# Antibody substitutions against a KOW domain-containing protein

The target is a KOW domain-containing protein from Actinomycetes: MLKSPRLYACLMDNFKIGQTVKITGKTMTGNVGTVVHLDEKRGKYLVRITDVTQNYFDADELELFVS

The starting binder is an antibody Fv: VH: EVQLVESGGGLVQPGGSLRLSCAASGFNISQAYLNWVRQAPGKGLEWVGEIRAKLDGGTTHYAESVKGRFTISRDDSKNSLYLQMNSLKTEDTAVYYCARLIPSVTSPDGRDLNPAPWGQGTTVTVSS VL: DIVMTQTPLSLSVTPGQPASISCKSSQSLLDNFGRTLLNWVLQKPGQSPQRLIYEASNRASGVPDRFSGSGSGTDFTLKISRVEAEDVGVYYCMQVRNLPTFGQGTKLEIK

The predicted pose of the binder on its target:
């Protein structure tokens, strides 16, 4: 199995654009946001938390939010 | 469905006060930047002020024409936005809208995943 | 404050013909995430404003594909490929890169 960043980016299937997620990583922990972009080059998810504030997260820094 | 509904408009004399309300449904206002925008009769749209998301400091900002006279607040438990207007002038006569002006979300099919609604407006008339 | 300048301020169009509205900002509307924070808003007669275009080129939900937005930096255009009677109203560009500001509006009429 190839573990290149490009191969992992092409297989980004943990989350989809429009899903609501909770941040479990070190940055912005506990905040809930929406996945708005998949950065396939880096294998990262862009999560919008407020109308202005957003950041990139790895899949293991996020979990699907069910209220 | 996503909605903003204004209320509290009416007729008031110069120097008077009025409090407008904006009830939001279908989204959580604590994560949103919410705005008041007004339109004087026969004129264009004029931004009045904003309140920012709580995570971003929850601060308020105002147009120079209303600074010191108008105060924006919100009550997250009621999912509602307010505009307290004091020392009203005849030039404050307008339809007042609440609006979410900053969309940050696009879907691959062009669908707006973070709707930016405008309310229907509430009319404020400042007249002797 | 970022000044938004629209041209023309009034536009009279035969049904079925195209229309084009220009909007220029006094500063770049590009943010740190590559978003261009320019919206187009339509106010039809007797109605509240409604969003047509966000981030310069994305149509809001329910907006017909005859509406298109383009531009970058400080220079933006709204086009209607075939004007219909229901398109009458006042079109505003507005920026949300900083404290929001609106263009003067462009009144679209059918002749």
């Amino acid at each position: 199995m190839l573990k290149s960043p490009r191969l992992y980016a092409c297989l980004m299937d943990n989350f989809k654009i429009g899903q609501t997620v909770k941040i479990t990583g070190k940055t912005m922990t506990g905040n809930v946001g929406t996945v708005v972009h998949l950065d396939e080059k880096r294998g990262k998810y862009l999560v919008r938390i407020t109308d202005v504030t957003q950041n990139y997260f790895d899949a293991d820094e996020l979990e699907l939010f069910v209220s | 469905e996503v909605q903003l509904v204004e209320s509290g408009g009416g007729l008031v004399q110069p120097g008077g006060s009025l409090r407008l309300s904006c009830a939001a449904s279908g989204f959580n206002i604590s994560q949103a930047y919410l705005n008041w925008v007004r339109q004087a009769p026969g004129k264009g749209l004029e931004w009045v002020g904003e309140i920012r998301a709580k995570l971003d400091g929850g601060t308020t900002h105002y147009a120079e024409s209303v600074k010191g006279r108008f105060t924006i607040s919100r009550d997250d438990s009621k999912n509602s936005l307010y505009l307290q207007m004091n020392s009203l002038k005849t030039e404050d006569t307008a339809v007042y809208y609440c609006a979410r002006l900053i969309p940050s979300v696009t879907s691959p099919d062009g669908r707006d995943l973070n709707p930016a609604p405008w309310g229907q407006g509430t009319t404020v008339t400042v007249s002797s | 404050d970022i000044v938004m300048t629209q041209t023309p301020l009034s536009l009279s169009v035969t049904p079925g013909q195209p229309a084009s509205i220009s909007c220029k900002s006094s500063q770049s509307l590009l943010d740190n995430f590559g978003r261009t924070l320019l919206n187009w808003v339509l106010q039809k007669p007797g109605q509240s404003p409604q969003r047509l275009i966000y981030e310069a080129s994305n149509r809001a939900s329910g907006v017909p594909d005859r509406f298109s937005g383009s531009g970058s930096g400080t220079d933006f255009t709204l086009k209607i490929s075939r004007v219909e009677a229901e398109d009458v109203g006042v079109y505003y560009c507005m920026q949300v890169r900083n404290l929001p500001t609106f263009g003067q509006g462009t009144k679209l009429e059918i002749k």

The site combines target strands with a loop carrying Asp51 and Val52. Heavy-chain Arg100 forms a salt bridge with Asp51, while heavy-chain Gln31 hydrogen-bonds to the target backbone at Val32, Ile49 and Asp51. CDR-H2 meets target Thr50 and Thr53, CDR-H3 reaches Ile17, Gly18 and Val36, and CDR-L1 rests on Gln54. Numbering is sequential along each chain.

Nothing here is assayed: all structures and effects on binding are a model's predictions. Each trial modifies the reference, meaning the best design so far, and its substitutions carry forward only if the variant ranks higher.

## Around target Asp51

Q: In trial 1, does heavy-chain I102M leave affinity intact?

A: Yes, predicted affinity is intact. At this CDR-H3 position, methionine lies against target Asp51 just as isoleucine does, so one nonpolar side chain appears to stand in for another.

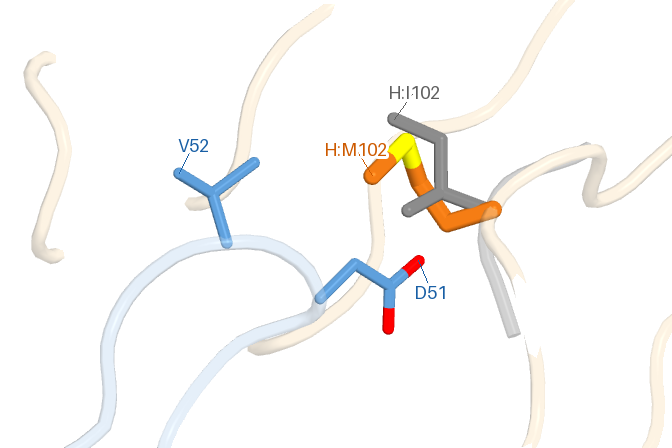
Heavy-chain I102M beside target Asp51 and Val52, with the old side chain gray, the new one orange and target residues blue. Throughout, dashed lines are the polar contacts of just the one model drawn; the text goes by what most predictions agree on, which may be fewer bonds.

Q: In trial 2, is binding stronger or weaker with heavy-chain A32Y?

A: Much weaker, as modelled. The CDR-H1 alanine only grazes target Asp51, and the tyrosine variant cannot be placed reliably. A large, rigid ring may be hard to accommodate here.

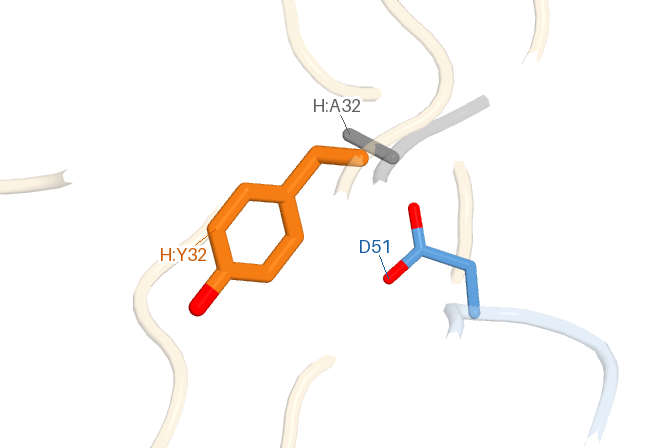
Heavy-chain A32Y beside target Asp51.

Q: Any binding penalty from heavy-chain Y33N, D56Q and S107L in trial 3?

A: Yes, a predicted penalty. In the reference, heavy-chain Tyr33 covers target Asp51 and Val52, Asp56 hydrogen-bonds to target Thr50 and Thr53, and Ser107 brushes target Ile17. The longer, neutral glutamine may suit those threonines less well, but the variant's pose is uncertain and no substitution is isolated.

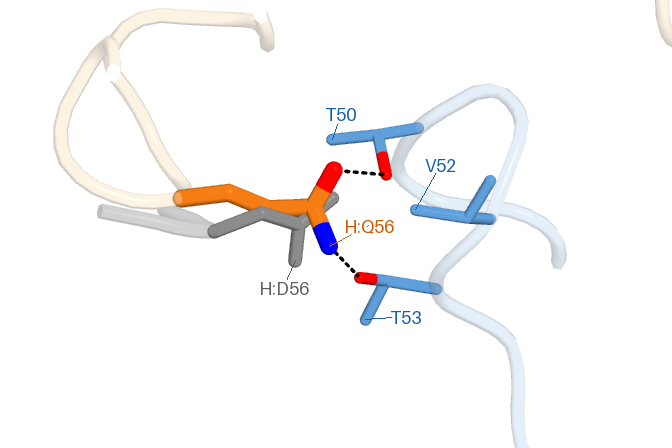
Heavy-chain D56Q beside target Thr50, Val52 and Thr53.

## The target strands and CDR-L1

Q: Should trial 4, heavy-chain V105E and L113I with light-chain F33I, be considered a downgrade?

A: Yes, a predicted downgrade. In the reference, heavy-chain Val105 meets target Val36, heavy-chain Leu113 meets target Ile17 and Gly18, and light-chain Phe33 meets target Gln54. Placing a charge against valine or removing an aromatic face could be costly, though no dependable structure confirms either explanation.

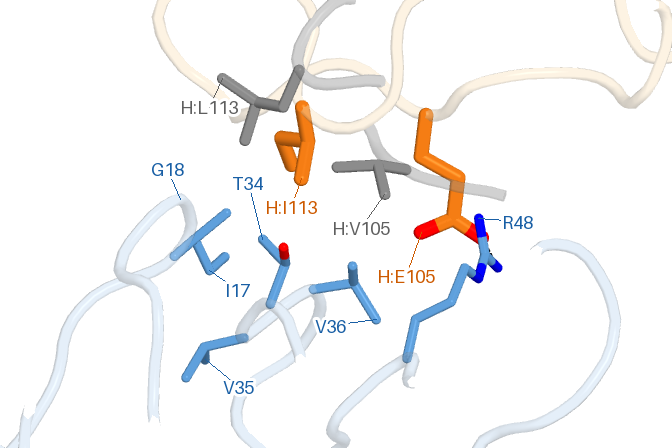
Heavy-chain L113I and V105E with target Ile17, Gly18, Thr34, Val35, Val36 and Arg48.

Q: How is binding affected by light-chain R35F in trial 5?

A: Positively, by prediction, and this variant becomes the reference. The CDR-L1 arginine hardly reaches target Val52 and Gln54, whereas phenylalanine settles against target His37 and Leu46. Nearby, light-chain Phe33 adds contact with target Asn55 and Tyr56, although heavy-chain Pro108 leaves target Ile17. A surface formed by a histidine ring and a leucine plausibly suits an aromatic partner better than a charged one.

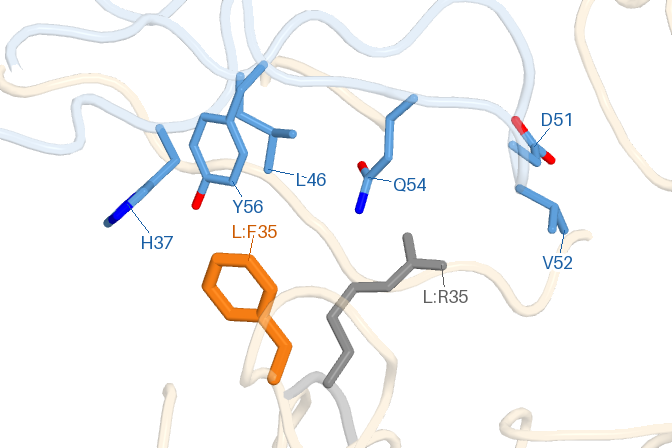
Light-chain R35F with target His37, Leu46, Asp51, Val52, Gln54 and Tyr56.

## CDR-H1 and CDR-H3

Q: What is heavy-chain Y33T likely to do to binding in trial 6?

A: It is expected to enhance it, and the reference now includes it. Threonine keeps the backbone hydrogen bond to target Asp51 but gives up the ring's packing against Asp51 and Val52. Heavy-chain Arg52 and Asp56 now contact target Val52, suggesting that the smaller residue lets CDR-H2 close in.

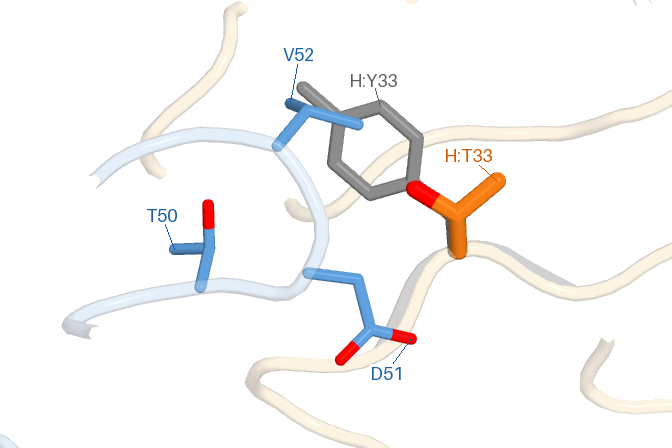
Heavy-chain Y33T beside target Thr50, Asp51 and Val52.

Q: In trial 7, does heavy-chain T106K preserve affinity?

A: Yes, computed affinity is about the same. Both side chains merely skim target Ile17, and heavy-chain Leu113 loses its contact with target Gly18. This CDR-H3 position seems too peripheral for the added charge to matter.

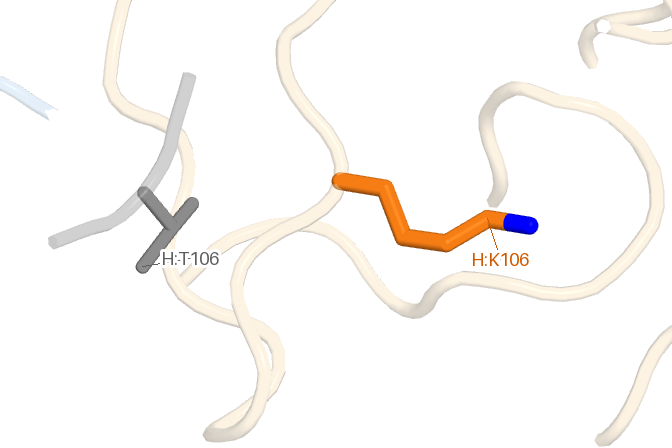
Heavy-chain T106K, with the old binder laid onto the new pose and no target residue close enough to draw.

Q: Pick the word for binding with heavy-chain V105L in trial 8: stronger or weaker?

A: Neither; the predictions are about equal. Leucine retains valine's contact with target Val36 and also reaches Ile17. The extra nonpolar contact brings no evident benefit.

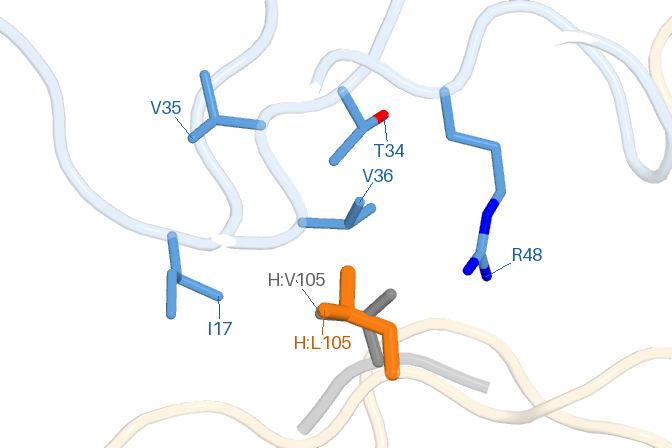
Heavy-chain V105L with target Ile17, Thr34, Val35, Val36 and Arg48.

Q: Is there a binding penalty for heavy-chain I102V in trial 9?

A: None is predicted, and no bonus either. Valine is one carbon smaller yet still rests on target Asp51. Together with the methionine result, this suggests that the contact requires no precise shape.

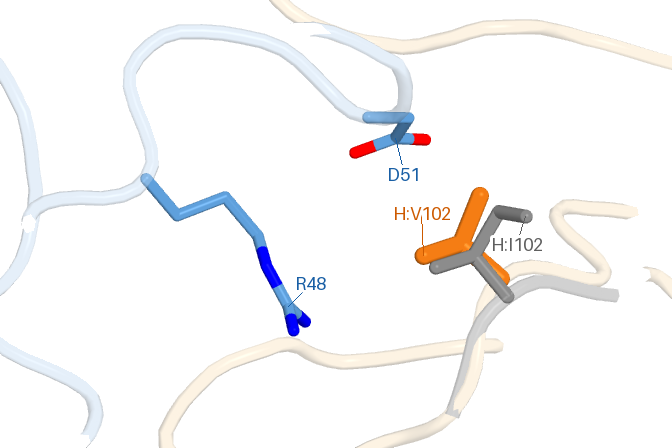
Heavy-chain I102V beside target Arg48 and Asp51.

Q: Is trial 10, heavy-chain N28T, T33Y and N114G, a downgrade from the reference?

A: Yes, a large predicted downgrade. In the reference, heavy-chain Asn28 has no lasting target contact, Thr33 makes its backbone hydrogen bond to target Asp51, and Asn114 lightly touches target Arg48 and Asp51. Restoring tyrosine reverses a favorable change, and glycine might loosen CDR-H3. The variant has no trustworthy pose, however, and the effects cannot be separated.

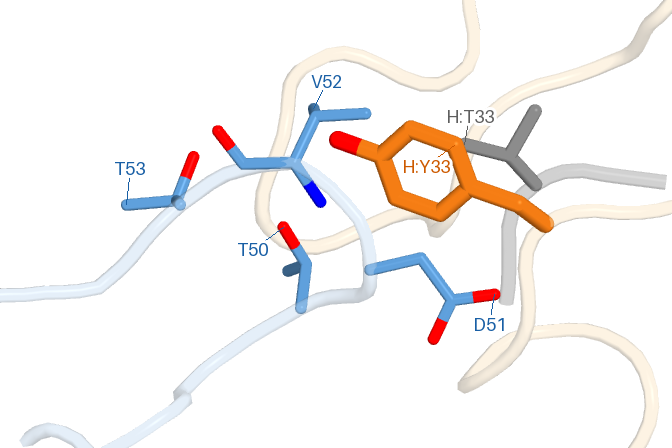
Heavy-chain T33Y near target Thr50, Asp51, Val52 and Thr53, with the variant laid onto the earlier design's pose.

## Along CDR-H3 and its neighbors

Q: How does binding respond to heavy-chain I102G and T106K with light-chain V96T in trial 11?

A: Positively in the model, and all three enter the reference. Glycine gives up most of isoleucine's contact with target Asp51, while adjacent heavy-chain Pro103 trades a backbone hydrogen bond to target Arg48 for packing against Arg48 and Asp51. Heavy-chain Leu55 gains contact with target Ile49, and light-chain Phe35 loses target His37.

Heavy-chain Lys106 stays marginal, and light-chain position 96, in CDR-L3, has no steady target contact before or after. Glycine may let the loop resettle, but credit belongs to the combination; only T106K has been tried alone, and it is neutral.

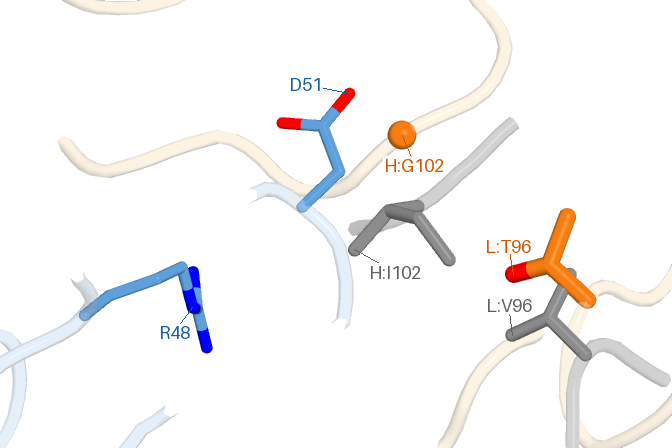
Heavy-chain I102G and light-chain V96T with target Arg48 and Asp51.

Q: What are heavy-chain D56K, P103H and P108T likely to do in trial 12?

A: They are expected to diminish binding greatly. Lysine cannot accept hydrogen bonds from target Thr50 and Thr53 as aspartate can. The replaced prolines lie against target Arg48, Asp51 and Gly18 and may also brace CDR-H3. Any of these losses could matter, and the variant's own contacts are unresolved.

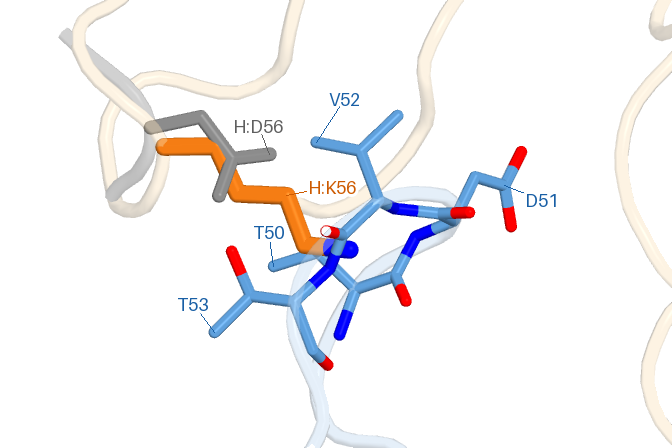
Heavy-chain D56K near target Thr50, Asp51, Val52 and Thr53, with the variant laid onto the earlier design's pose.

Q: In trial 13, do heavy-chain A32S, S104P and K106V leave affinity intact?

A: No, predicted affinity drops. Before and after, these positions only brush the target, near Asp51, Arg48 and Ile17 respectively. Heavy-chain Pro103 loses its packing against target Asp51, although light-chain Phe35 regains target His37. A second consecutive proline might reshape CDR-H3, but the trial does not single it out.

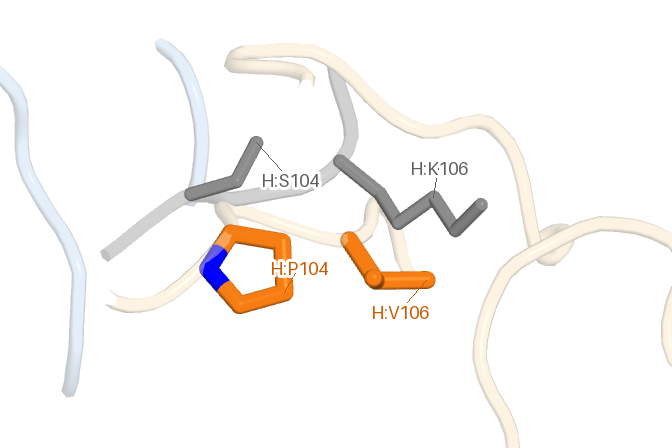
Heavy-chain S104P and K106V, with no target residue close enough to draw.

Q: Stronger or weaker binding with heavy-chain S107H in trial 14?

A: Neither; it is modelled as about equal. Serine grazes target Gly18, histidine grazes both Ile17 and Gly18, and heavy-chain Pro108 picks up target Ile17. This edge of the interface apparently has room for a ring without rewarding it.

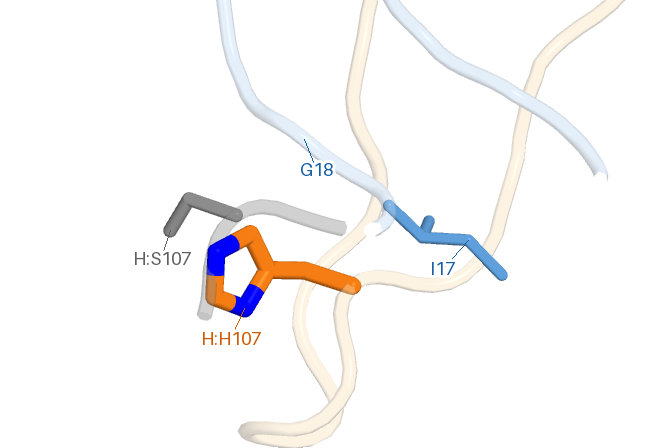
Heavy-chain S107H beside target Ile17 and Gly18.

## CDR-H1 against the Asp51 loop

Q: Any binding penalty from heavy-chain T33Y alone in trial 15?

A: Yes, a penalty is predicted. The backbone hydrogen bond persists and tyrosine again covers target Asp51 and Val52, but heavy-chain Arg52 and Asp56 lose their hold on that valine. This mirrors trial 6 and supports the inference that the ring obstructs CDR-H2.

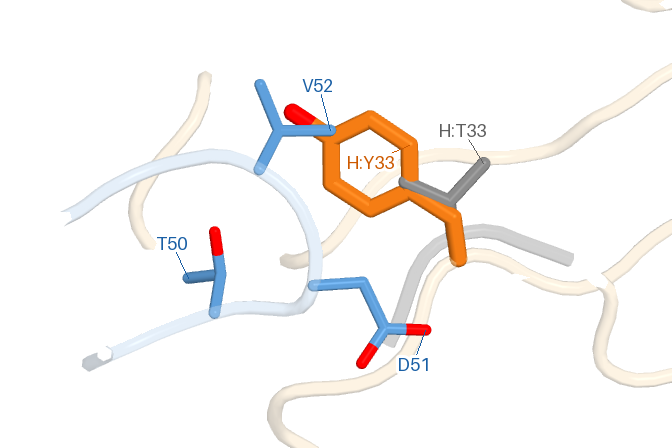
Heavy-chain T33Y beside target Thr50, Asp51 and Val52.

Q: Should heavy-chain A32R in trial 16 count as a downgrade?

A: No, it is predicted to be essentially a lateral move. Where alanine scarcely reaches target Asp51, arginine lies against it and forms a salt bridge. The cost of ordering and desolvating a long, charged side chain may offset that gain.

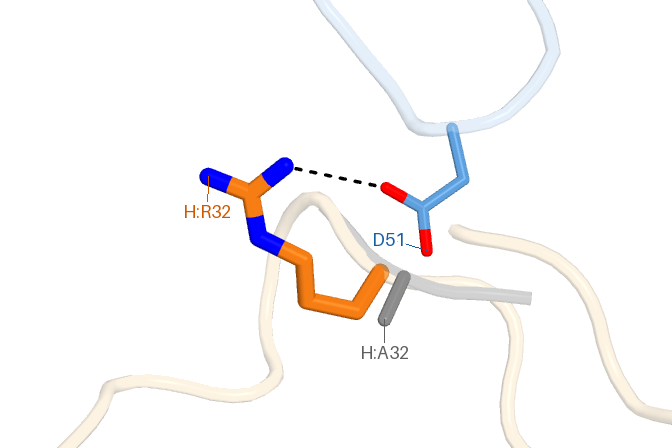
Heavy-chain A32R beside target Asp51.

Q: How is binding affected by heavy-chain A32L in trial 17?

A: Hardly at all, by prediction. Leucine turns alanine's glancing contact with target Asp51 into closer packing. Since leucine and arginine are both tolerated, the result for tyrosine may reflect shape more than size, although it comes from an earlier reference.

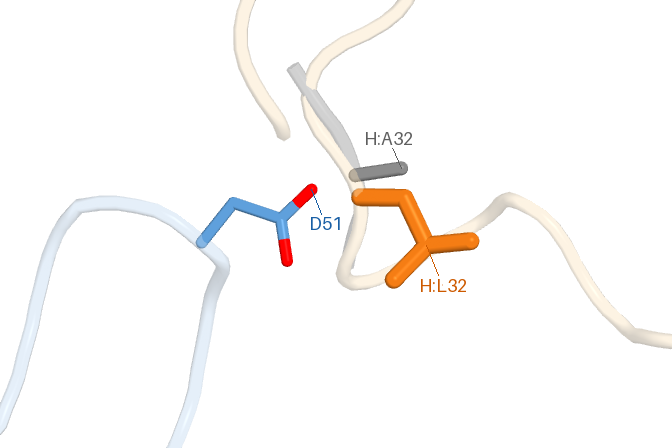
Heavy-chain A32L beside target Asp51.

## The whole interface

The best design, from trial 11, carries heavy-chain Y33T, I102G and T106K with light-chain R35F and V96T, and is predicted to bind far better than the start: VH: EVQLVESGGGLVQPGGSLRLSCAASGFNISQATLNWVRQAPGKGLEWVGEIRAKLDGGTTHYAESVKGRFTISRDDSKNSLYLQMNSLKTEDTAVYYCARLGPSVKSPDGRDLNPAPWGQGTTVTVSS VL: DIVMTQTPLSLSVTPGQPASISCKSSQSLLDNFGFTLLNWVLQKPGQSPQRLIYEASNRASGVPDRFSGSGSGTDFTLKISRVEAEDVGVYYCMQTRNLPTFGQGTKLEIK

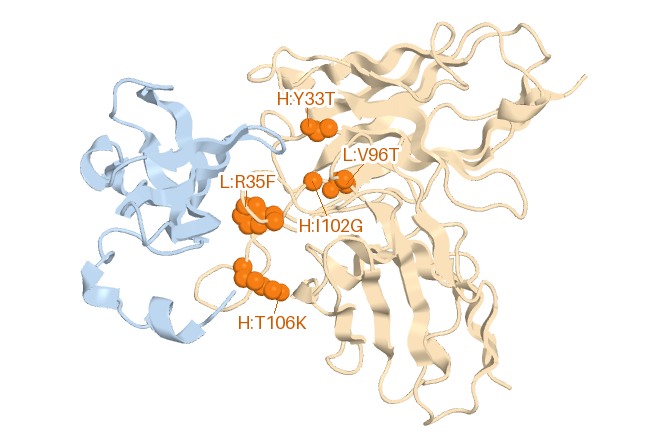
The final complex, with the target pale blue, the binder pale orange and side chains that differ from the start as orange spheres.

The predictions favor a binder centered on target Asp51, with a salt bridge from heavy-chain Arg100 and backbone hydrogen bonds from heavy-chain Gln31 and Thr33. Arg100 and Gln31 are never varied, so their importance is inferred from contacts. Threonine is preferred to tyrosine at heavy-chain 33, apparently making room for CDR-H2, where Asp56 hydrogen-bonds to target Thr50 and Thr53.

Around this polar center, they favor nonpolar packing: light-chain Phe33 and Phe35 on the target's Leu46 surface, valine or leucine at heavy-chain 105 against target Val36, and heavy-chain Pro103 against target Arg48 and Asp51. Heavy-chain 102 needs no large side chain, and 106 and 107 tolerate the single substitutions tried.

The predictions argue against tyrosine at heavy-chain 32 or 33. More tentatively, because the evidence comes from combinations, they discourage replacing heavy-chain Asp56, adding or removing CDR-H3 prolines, or putting an acidic residue at heavy-chain 105. An added contact, even a salt bridge, does not by itself ensure better predicted binding.